The starting design was a 94-residue helical minibinder with this sequence: SSLEERMEKVRELAEENPEAKRKVEEAERRYERGEISEEELFEAMLKAVQKAHLEYAIDTGDEAARRQARRVRGILLELWLEAGGDDEGARYFQ

Its target was an acyl carrier protein from Streptosporangiales, or possibly one domain of it: MSDKEIFEELRSIYAHLLAVDPATLTMDTDLRRDLEVDSLDLAEVARAAEERFGCSLDFDLAIRLRTVADAVALVRAAADRDLPVRAG

The two are predicted to dock like this:
């Protein structure tokens, strides 16, 4: 899955669970400062992301995320680990 | 308050959640075996209590559990800051 595809899916999750306008979200969005979410909100999003992407996210890392870009990177790393990756 | 008093408060919060209690007790055993410092124990206890309460709230979807998780989060943040914790660590509890 590309970073763009992961971003679009995360944007959908944020909009649904956090009631934010998806059009305002970018890779640089600061999750806590810009969206005013707390640790419970981030844990709920992480659970939804695990279900959406079929991966397991490190809880400690998930609730410490700073930006949307960081969340994309976390999901990509987890998805690569949980699915076979063809050696190049 | 002293670090001992703060850790006792965390144990009280852990008693409210069986998984939190189990994780706190495991961290305490590691400390007793010399595997982690007292400061590492305190941080491990805070994180264990927060994770357990958050996961319970999410797993049950119960509004009372959500209120409890947020109440516990506020207390943990206060304890972290009173112990001299930095802003980066505080983000974990916000």
């Amino acid at each position: 899955m590309s970073d763009k595809e992961i971003f679009e899916e995360l944007r959908s999750i944020y909009a649904h669970l956090l009631a934010v306008d998806p059009a305002t979200l970018t890779m640089d969005t600061d999750l806590r400062r810009d969206l005013e979410v707390d640790s419970l909100d981030l844990a709920e999003v992480a659970r939804a992301a695990e279900e959406r992407f079929g991966c397991s996210l490190d809880f400690d890392l998930a609730i410490r995320l700073r930006t949307v870009a960081d969340a994309v990177a976390l999901v990509r790393a987890a998805a690569d680990r949980d699915l076979p990756v063809r050696a190049g | 308050s002293s670090l001992e008093e703060r850790m006792e408060k965390v144990r009280e919060l852990a008693e409210e959640n069986p998984e939190a209690k189990r994780k706190v007790e495991e961290a305490e055993r590691r400390y007793e075996r010399g595997e982690i410092s007292e400061e590492e124990l305190f941080e491990a206890m805070l994180k264990a209590v927060q994770k357990a309460h958050l996961e319970y709230a999410i797993d049950t979807g119960d509004e009372a559990a959500r209120r409890q998780a947020r109440r516990v989060r506020g207390i943990l943040l206060e304890l972290w800051l009173e112990a001299g914790g930095d802003d980066e660590g505080a983000r974990y509890f916000q």

Every structure here was computed, and every verdict on binding came from a prediction about the interface, with nothing measured.

The binder met the target with helices 3, 4 and 5 and its tail. On helix 3, K51 lay against target F59, L54 against target S39, L40 and F59, and I58 against target A43, E44 and R47. Helix 4 offered R66, R70 and R73 to the target's acidic D38, D41 and E44. Near the binder's end, Y92 rested on target D60, I63 and R64.

## Mutant 1: K23->E/A27->V/E55->L

K23->E/A27->V/E55->L was predicted to make the binder tighter than the starting design, the first baseline. E55 had only grazed target F59, whereas L55 packed against it, and leucine plausibly suited an aromatic neighbour better than a carboxylate did. Binder positions 23 and 27 made no stable target contact, but indirect contributions could not be excluded. All three replacements entered the baseline.

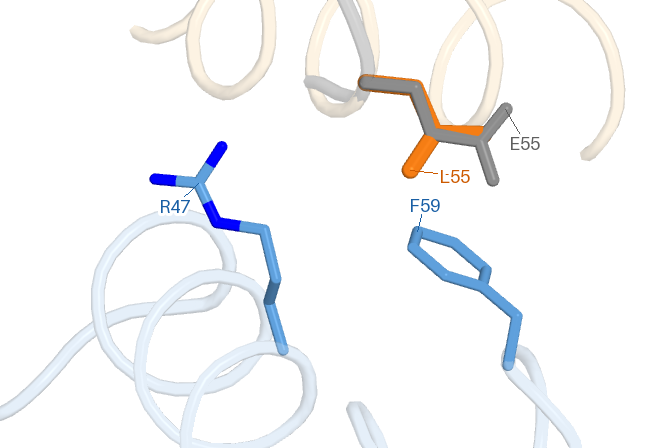
E55->L beside target R47 and F59, with the old side chain gray, the new one orange and target residues blue. Dashes in these pictures mark polar contacts in a single prediction; the description keeps to bonds found in a majority of the models.

## Mutant 2: Y92->E

Set against the baseline, Y92->E showed inferior predicted binding. The tyrosine had covered target D60, I63 and R64 and hydrogen-bonded to D60. Glutamate kept only the I63 packing and put a negative charge near D60, so lost coverage and repulsion probably outweighed a new salt bridge from binder K51 to D60. Y92 stayed.

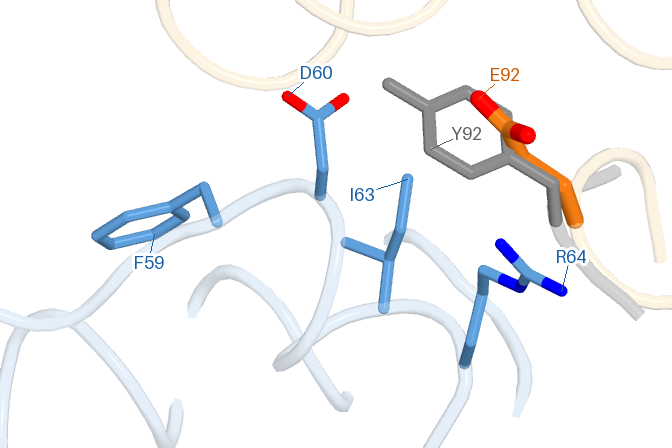
Y92->E with target F59, D60, I63 and R64.

## Mutant 3: R66->K/F93->Y

The R66->K/F93->Y mutant was modelled as about as good a binder as the baseline, which stood. Lysine reproduced the arginine's packing on target L40 and its salt bridge to E44, suggesting that either long, positive side chain could serve. Binder residue 93 only brushed target S39 with either ring.

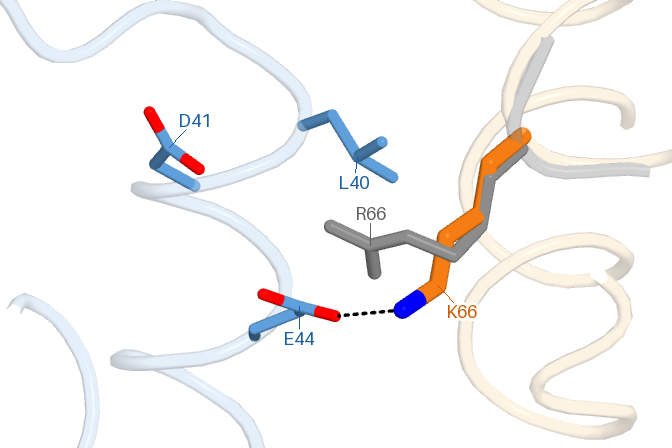
R66->K with target L40, D41 and E44.

## Mutant 4: L54->K/R66->L/R73->K

In the presence of L54->K/R66->L/R73->K, predicted binding appeared greatly diminished, and the mutant was dropped. It could not be placed reliably on the target, so its contacts were unknown. Burying a lysine against target L40 and F59 would probably be costly, and leucine could not inherit R66's salt bridge to target E44, but neither effect was isolated.

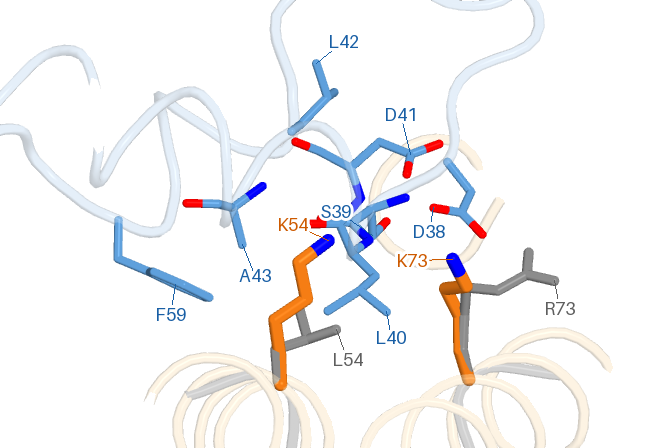
L54->K and R73->K laid onto the baseline's pose, near target D38, S39, L40 and F59.

## Mutant 5: L54->K/I58->A/R70->K

The L54->K/I58->A/R70->K form performed far worse than the baseline in the prediction and was discarded. Again no dependable pose emerged. The shared K54 made charge in a hydrophobic site the natural suspect, although alanine could also have given up I58's packing on target A43, E44 and R47.

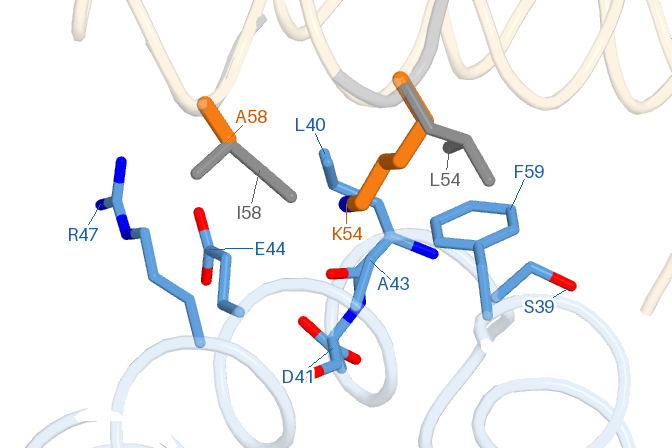
L54->K and I58->A laid onto the baseline's pose, near target L40, A43, E44, R47 and F59.

## Mutant 6: L54->F

With L54->F applied, computed binding was enhanced. Leucine had touched target S39, L40 and F59; phenylalanine kept S39 and L40 and reached I63 in place of F59. The larger, flat side chain probably filled this mostly nonpolar site more fully, although binder Y92 and Q94 lost backbone hydrogen bonds to target S39. F54 joined the baseline.

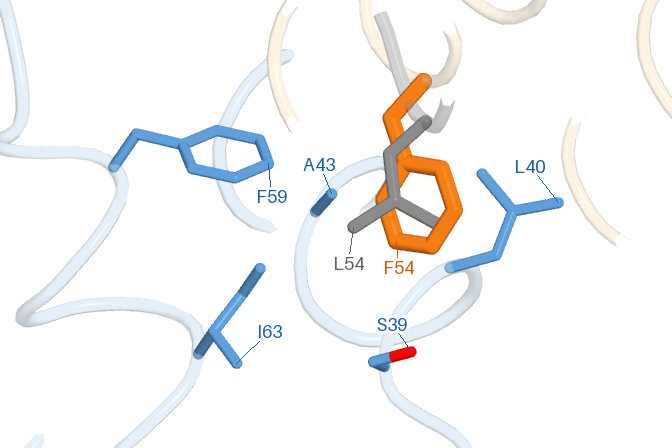
L54->F with target S39, L40, A43, F59 and I63.

## Mutant 7: R66->K/R70->N/R91->N

R66->K/R70->N/R91->N was predicted to leave binding neither tighter nor looser, and the baseline was kept. K66 and N70 barely reached the target, giving up salt bridges to its E44, D38 and D41. N91 retained the backbone hydrogen bond to target R32 without the like charge. Either those bridges were worth little, or other changes offset their loss.

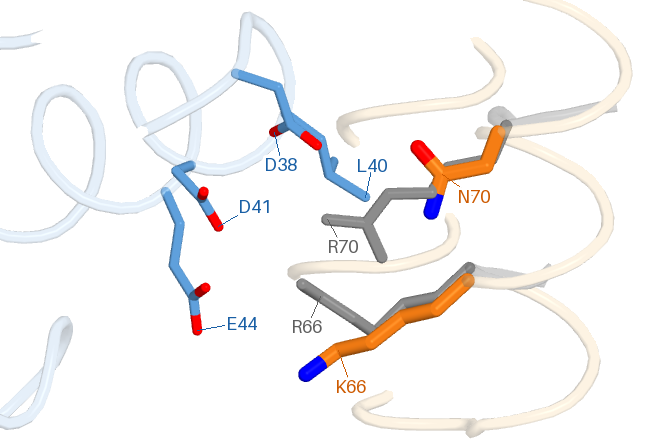
R66->K and R70->N with target D38, L40, D41 and E44.

## Mutant 8: F54->L/Y92->K/Q94->D

Compared with the baseline, F54->L/Y92->K/Q94->D had far inferior modelled binding and was set aside. L54 touched the same target residues as F54, but with a smaller side chain. K92 lost the tyrosine's hold on target D60 and I63, making only a backbone hydrogen bond to R64, while D94 made one to target S39. Removing both aromatic rings was a plausible cause.

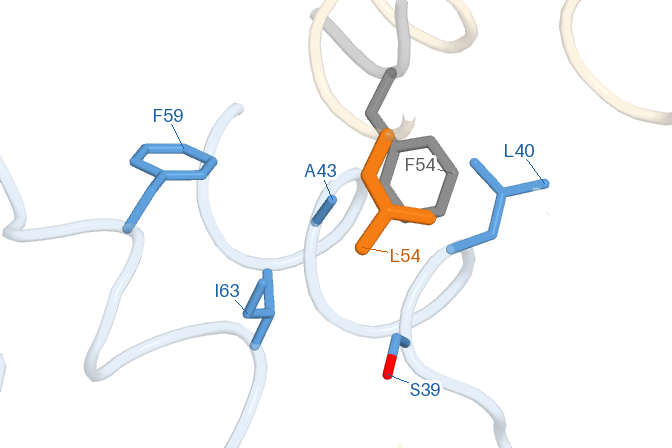
F54->L with target S39, L40, A43, F59 and I63.

## Mutant 9: D59->N/R70->Y/R91->W

The D59->N/R70->Y/R91->W mutant was expected to bind about as well as the baseline and was not adopted. N59 lost the salt bridge to target R47, and Y70 traded bridges to target D38 and D41 for a hydrogen bond and packing at D38. W91 lay against target R32. The added packing may have compensated for the lost charge pairs.

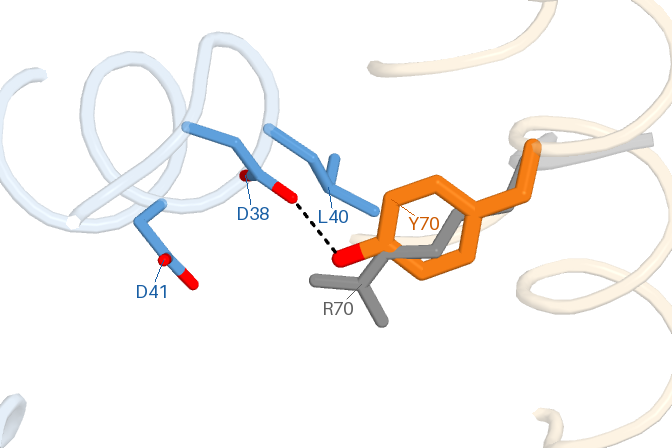
R70->Y with target D38, L40 and D41.

## Mutant 10: F54->W

With F54->W present, modelled binding appeared sharply diminished. Tryptophan kept the contacts with target S39, L40 and I63 and added A43, so the contacts alone did not explain the drop. The indole may have been too bulky to seat comfortably. F54 stayed.

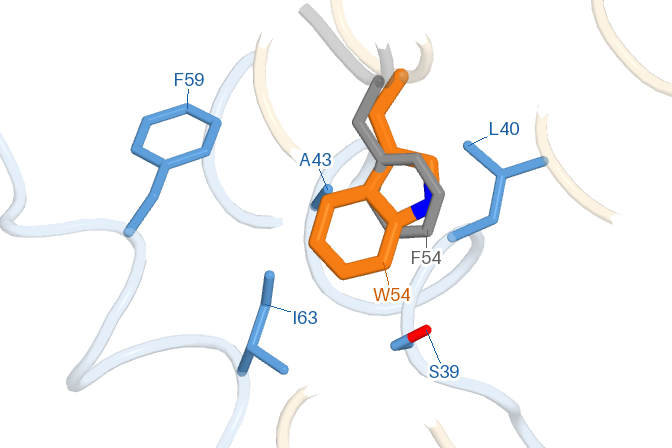
F54->W with target S39, L40, A43, F59 and I63.

## Mutant 11: S37->D/H53->F/F54->L

The S37->D/H53->F/F54->L form was predicted to perform worse than the baseline and was not kept. Binder positions 37 and 53 had no lasting target contact before or after. L54 touched target F59 instead of I63, and binder R73 lost its hydrogen bond to target S39. Undoing mutant 6 was the likeliest explanation.

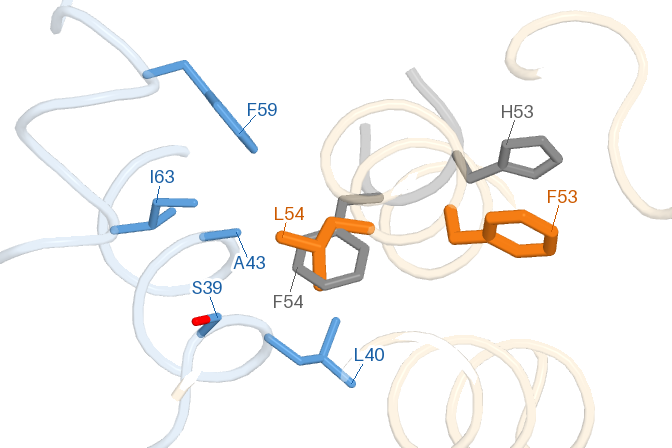
F54->L and H53->F with target S39, L40, F59 and I63.

## Mutant 12: F54->L/I58->R/R70->E

With F54->L/I58->R/R70->E applied, predicted binding was greatly reduced, so the baseline held. Besides losing the ring at 54, the binder now placed R58 near the like-charged target R47. E70 no longer engaged target D38, L40 or D41, and binder R73 let go of target D38 and S39. Any of these changes could have contributed.

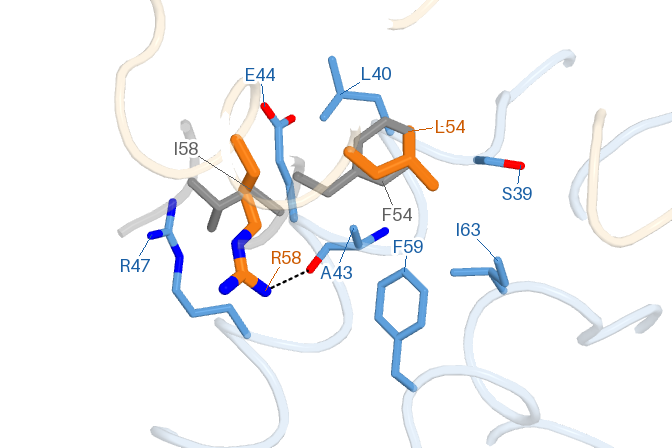
I58->R and F54->L with target L40, A43, E44, R47 and F59.

## Mutant 13: I58->E

I58->E was predicted to make a much looser binder than the baseline. Isoleucine had spanned target L40, A43, E44 and R47. Glutamate hydrogen-bonded to the backbone of E44 but lost L40 and A43, and formed no salt bridge with R47. Despite its charged neighbours, this site seemed to favor nonpolar packing. I58 stayed.

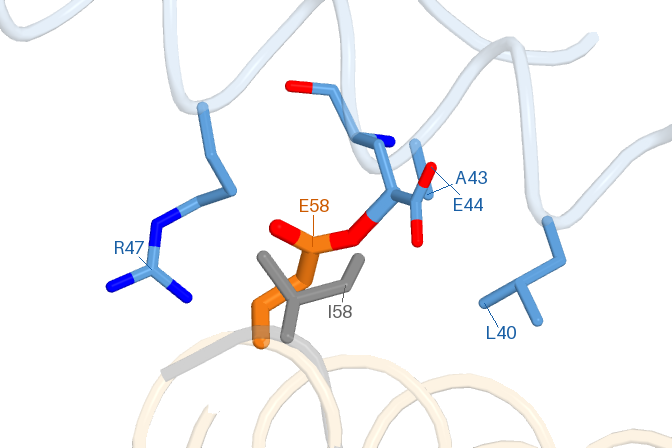
I58->E with target L40, A43, E44 and R47.

## Mutant 14: H53->F/R73->L

Set against the baseline, H53->F/R73->L showed superior computed binding, and both replacements were carried forward. L73 gave up the arginine's salt bridge to target D38 and hydrogen bond to S39, while position 53 still had no steady partner on the target. The direct contacts therefore did not explain the gain. Binder Y92 recovered its backbone hydrogen bond to target S39, perhaps reflecting a subtle reseating.

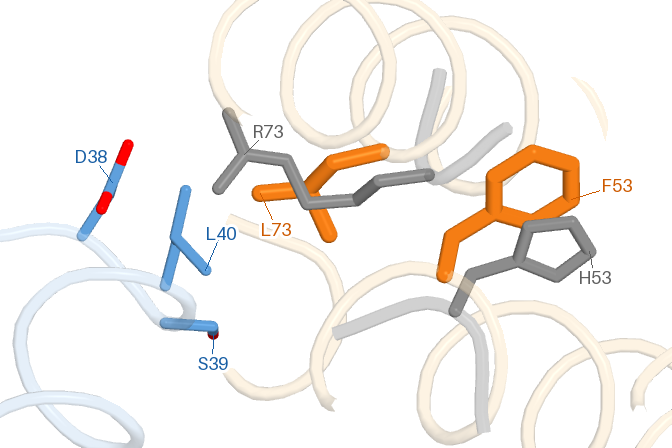
R73->L and H53->F with target D38, S39 and L40.

## Mutant 15: F54->L

The F54->L mutant was modelled as a worse binder than the new baseline. Both side chains touched target S39, L40 and F59, but with leucine, binder K47 lost its salt bridge to target D60, while binder L55 picked up packing on F59. As in mutant 6, phenylalanine seemed the better fit, and it stayed.

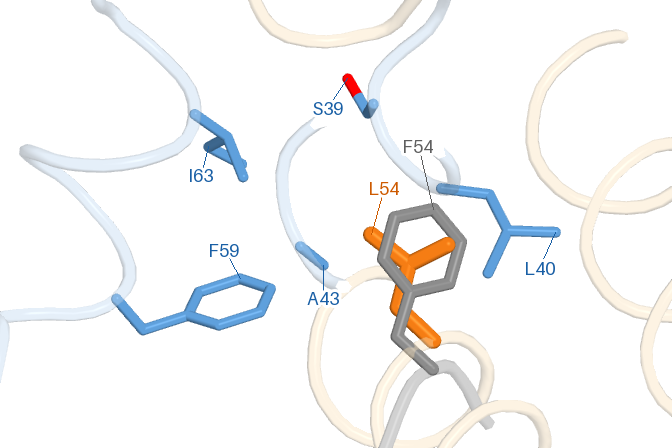
F54->L with target S39, L40, A43, F59 and I63.

## Mutant 16: K47->I

In the presence of K47->I, predicted binding appeared greatly diminished. Lysine had paired with target D60 despite lying near target R64. Isoleucine scarcely reached D60, and the bridge between binder E88 and target R64 also disappeared, suggesting that these charges worked as a network. K47 stayed.

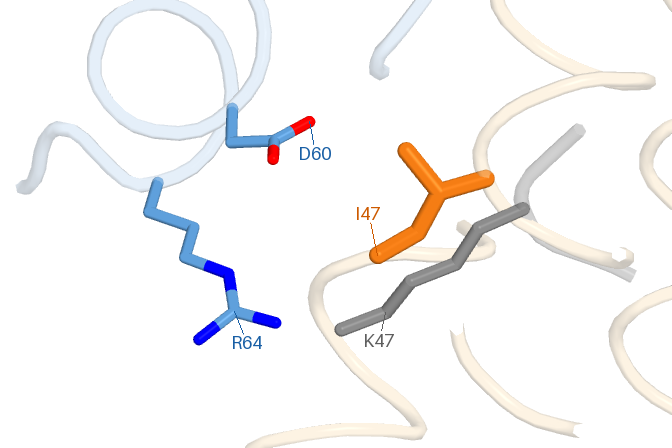
K47->I with target D60 and R64.

## Mutant 17: K51->W/F93->N

The K51->W/F93->N form was computed to perform far worse than the baseline and was dropped. W51 reached beyond target F59 to A43 and I63, while N93 remained peripheral. However, binder F54 lost target F59, binder Y92 its hydrogen bond to D60, and binder E88 its bridge to R64. The bulky ring may have displaced better contacts, though it was not tested alone.

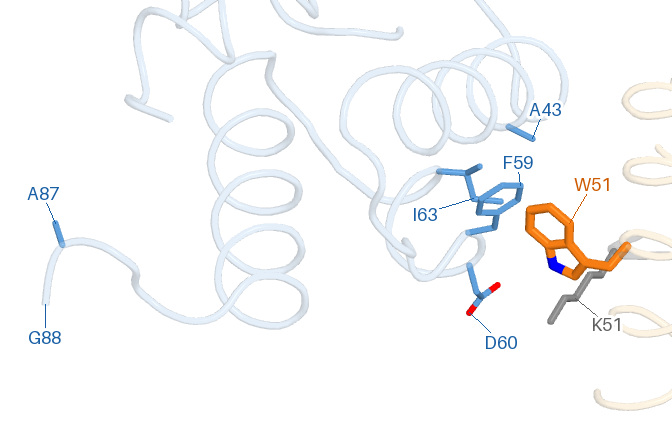
K51->W with target A43, F59, D60 and I63.

## Mutant 18: K47->E/F93->Y

With K47->E/F93->Y applied, expected binding was reduced, and the baseline stood. E47 faced target D60 with a like charge instead of a salt bridge, and binder E88 again lost target R64. Y93 only skimmed target S39, so losing the lysine was the likelier cause. Binder Q94 gained backbone hydrogen bonds to target R32 and S39, which may explain why the drop was milder than with K47->I.

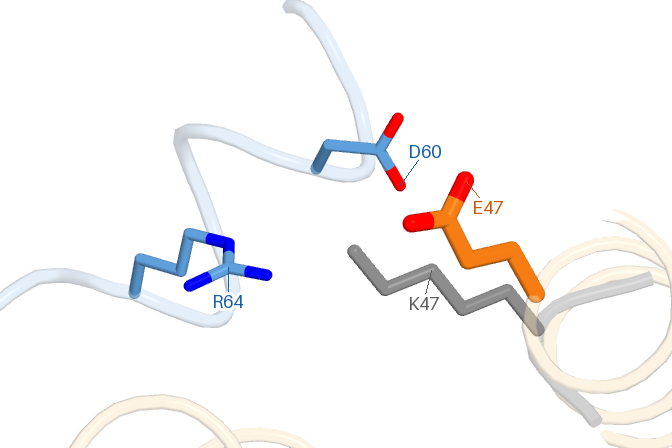
K47->E with target D60 and R64.

## The final design

The best design was mutant 14: SSLEERMEKVRELAEENPEAKREVEEVERRYERGEISEEELFEAMLKAVQKAFFLYAIDTGDEAARRQARRVLGILLELWLEAGGDDEGARYFQ

It carried K23->E/A27->V/H53->F/L54->F/E55->L/R73->L and was predicted to bind far better than the start, with a confidently modelled interface.

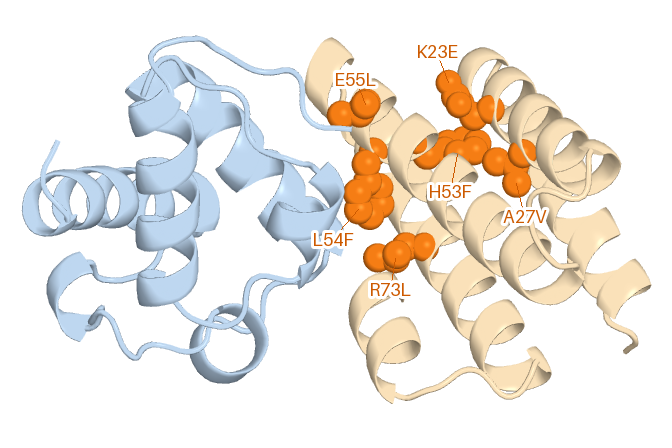
The whole final complex, with the target pale blue, the binder pale orange and side chains that differ from the start as orange spheres.

The predictions favored a nonpolar centre of the proper size. At binder position 54, against target S39, L40 and F59, phenylalanine beat both leucine and tryptophan. They favored isoleucine at 58, across target L40, A43, E44 and R47, and tyrosine at 92, which both covered and hydrogen-bonded to target D60. Among the charges, binder K47 had the clearest support, pairing with target D60 while binder E88 paired with target R64.

The binder's salt bridges from positions 59, 66, 70 and 73 seemed more negotiable, since each was lost in some combination without a predicted penalty. The predictions argued against charge at binder positions 54, 58 or 92, against removing the lysine at 47, and against tryptophan at 54 and possibly 51, where touching more of the target came with much weaker predicted binding.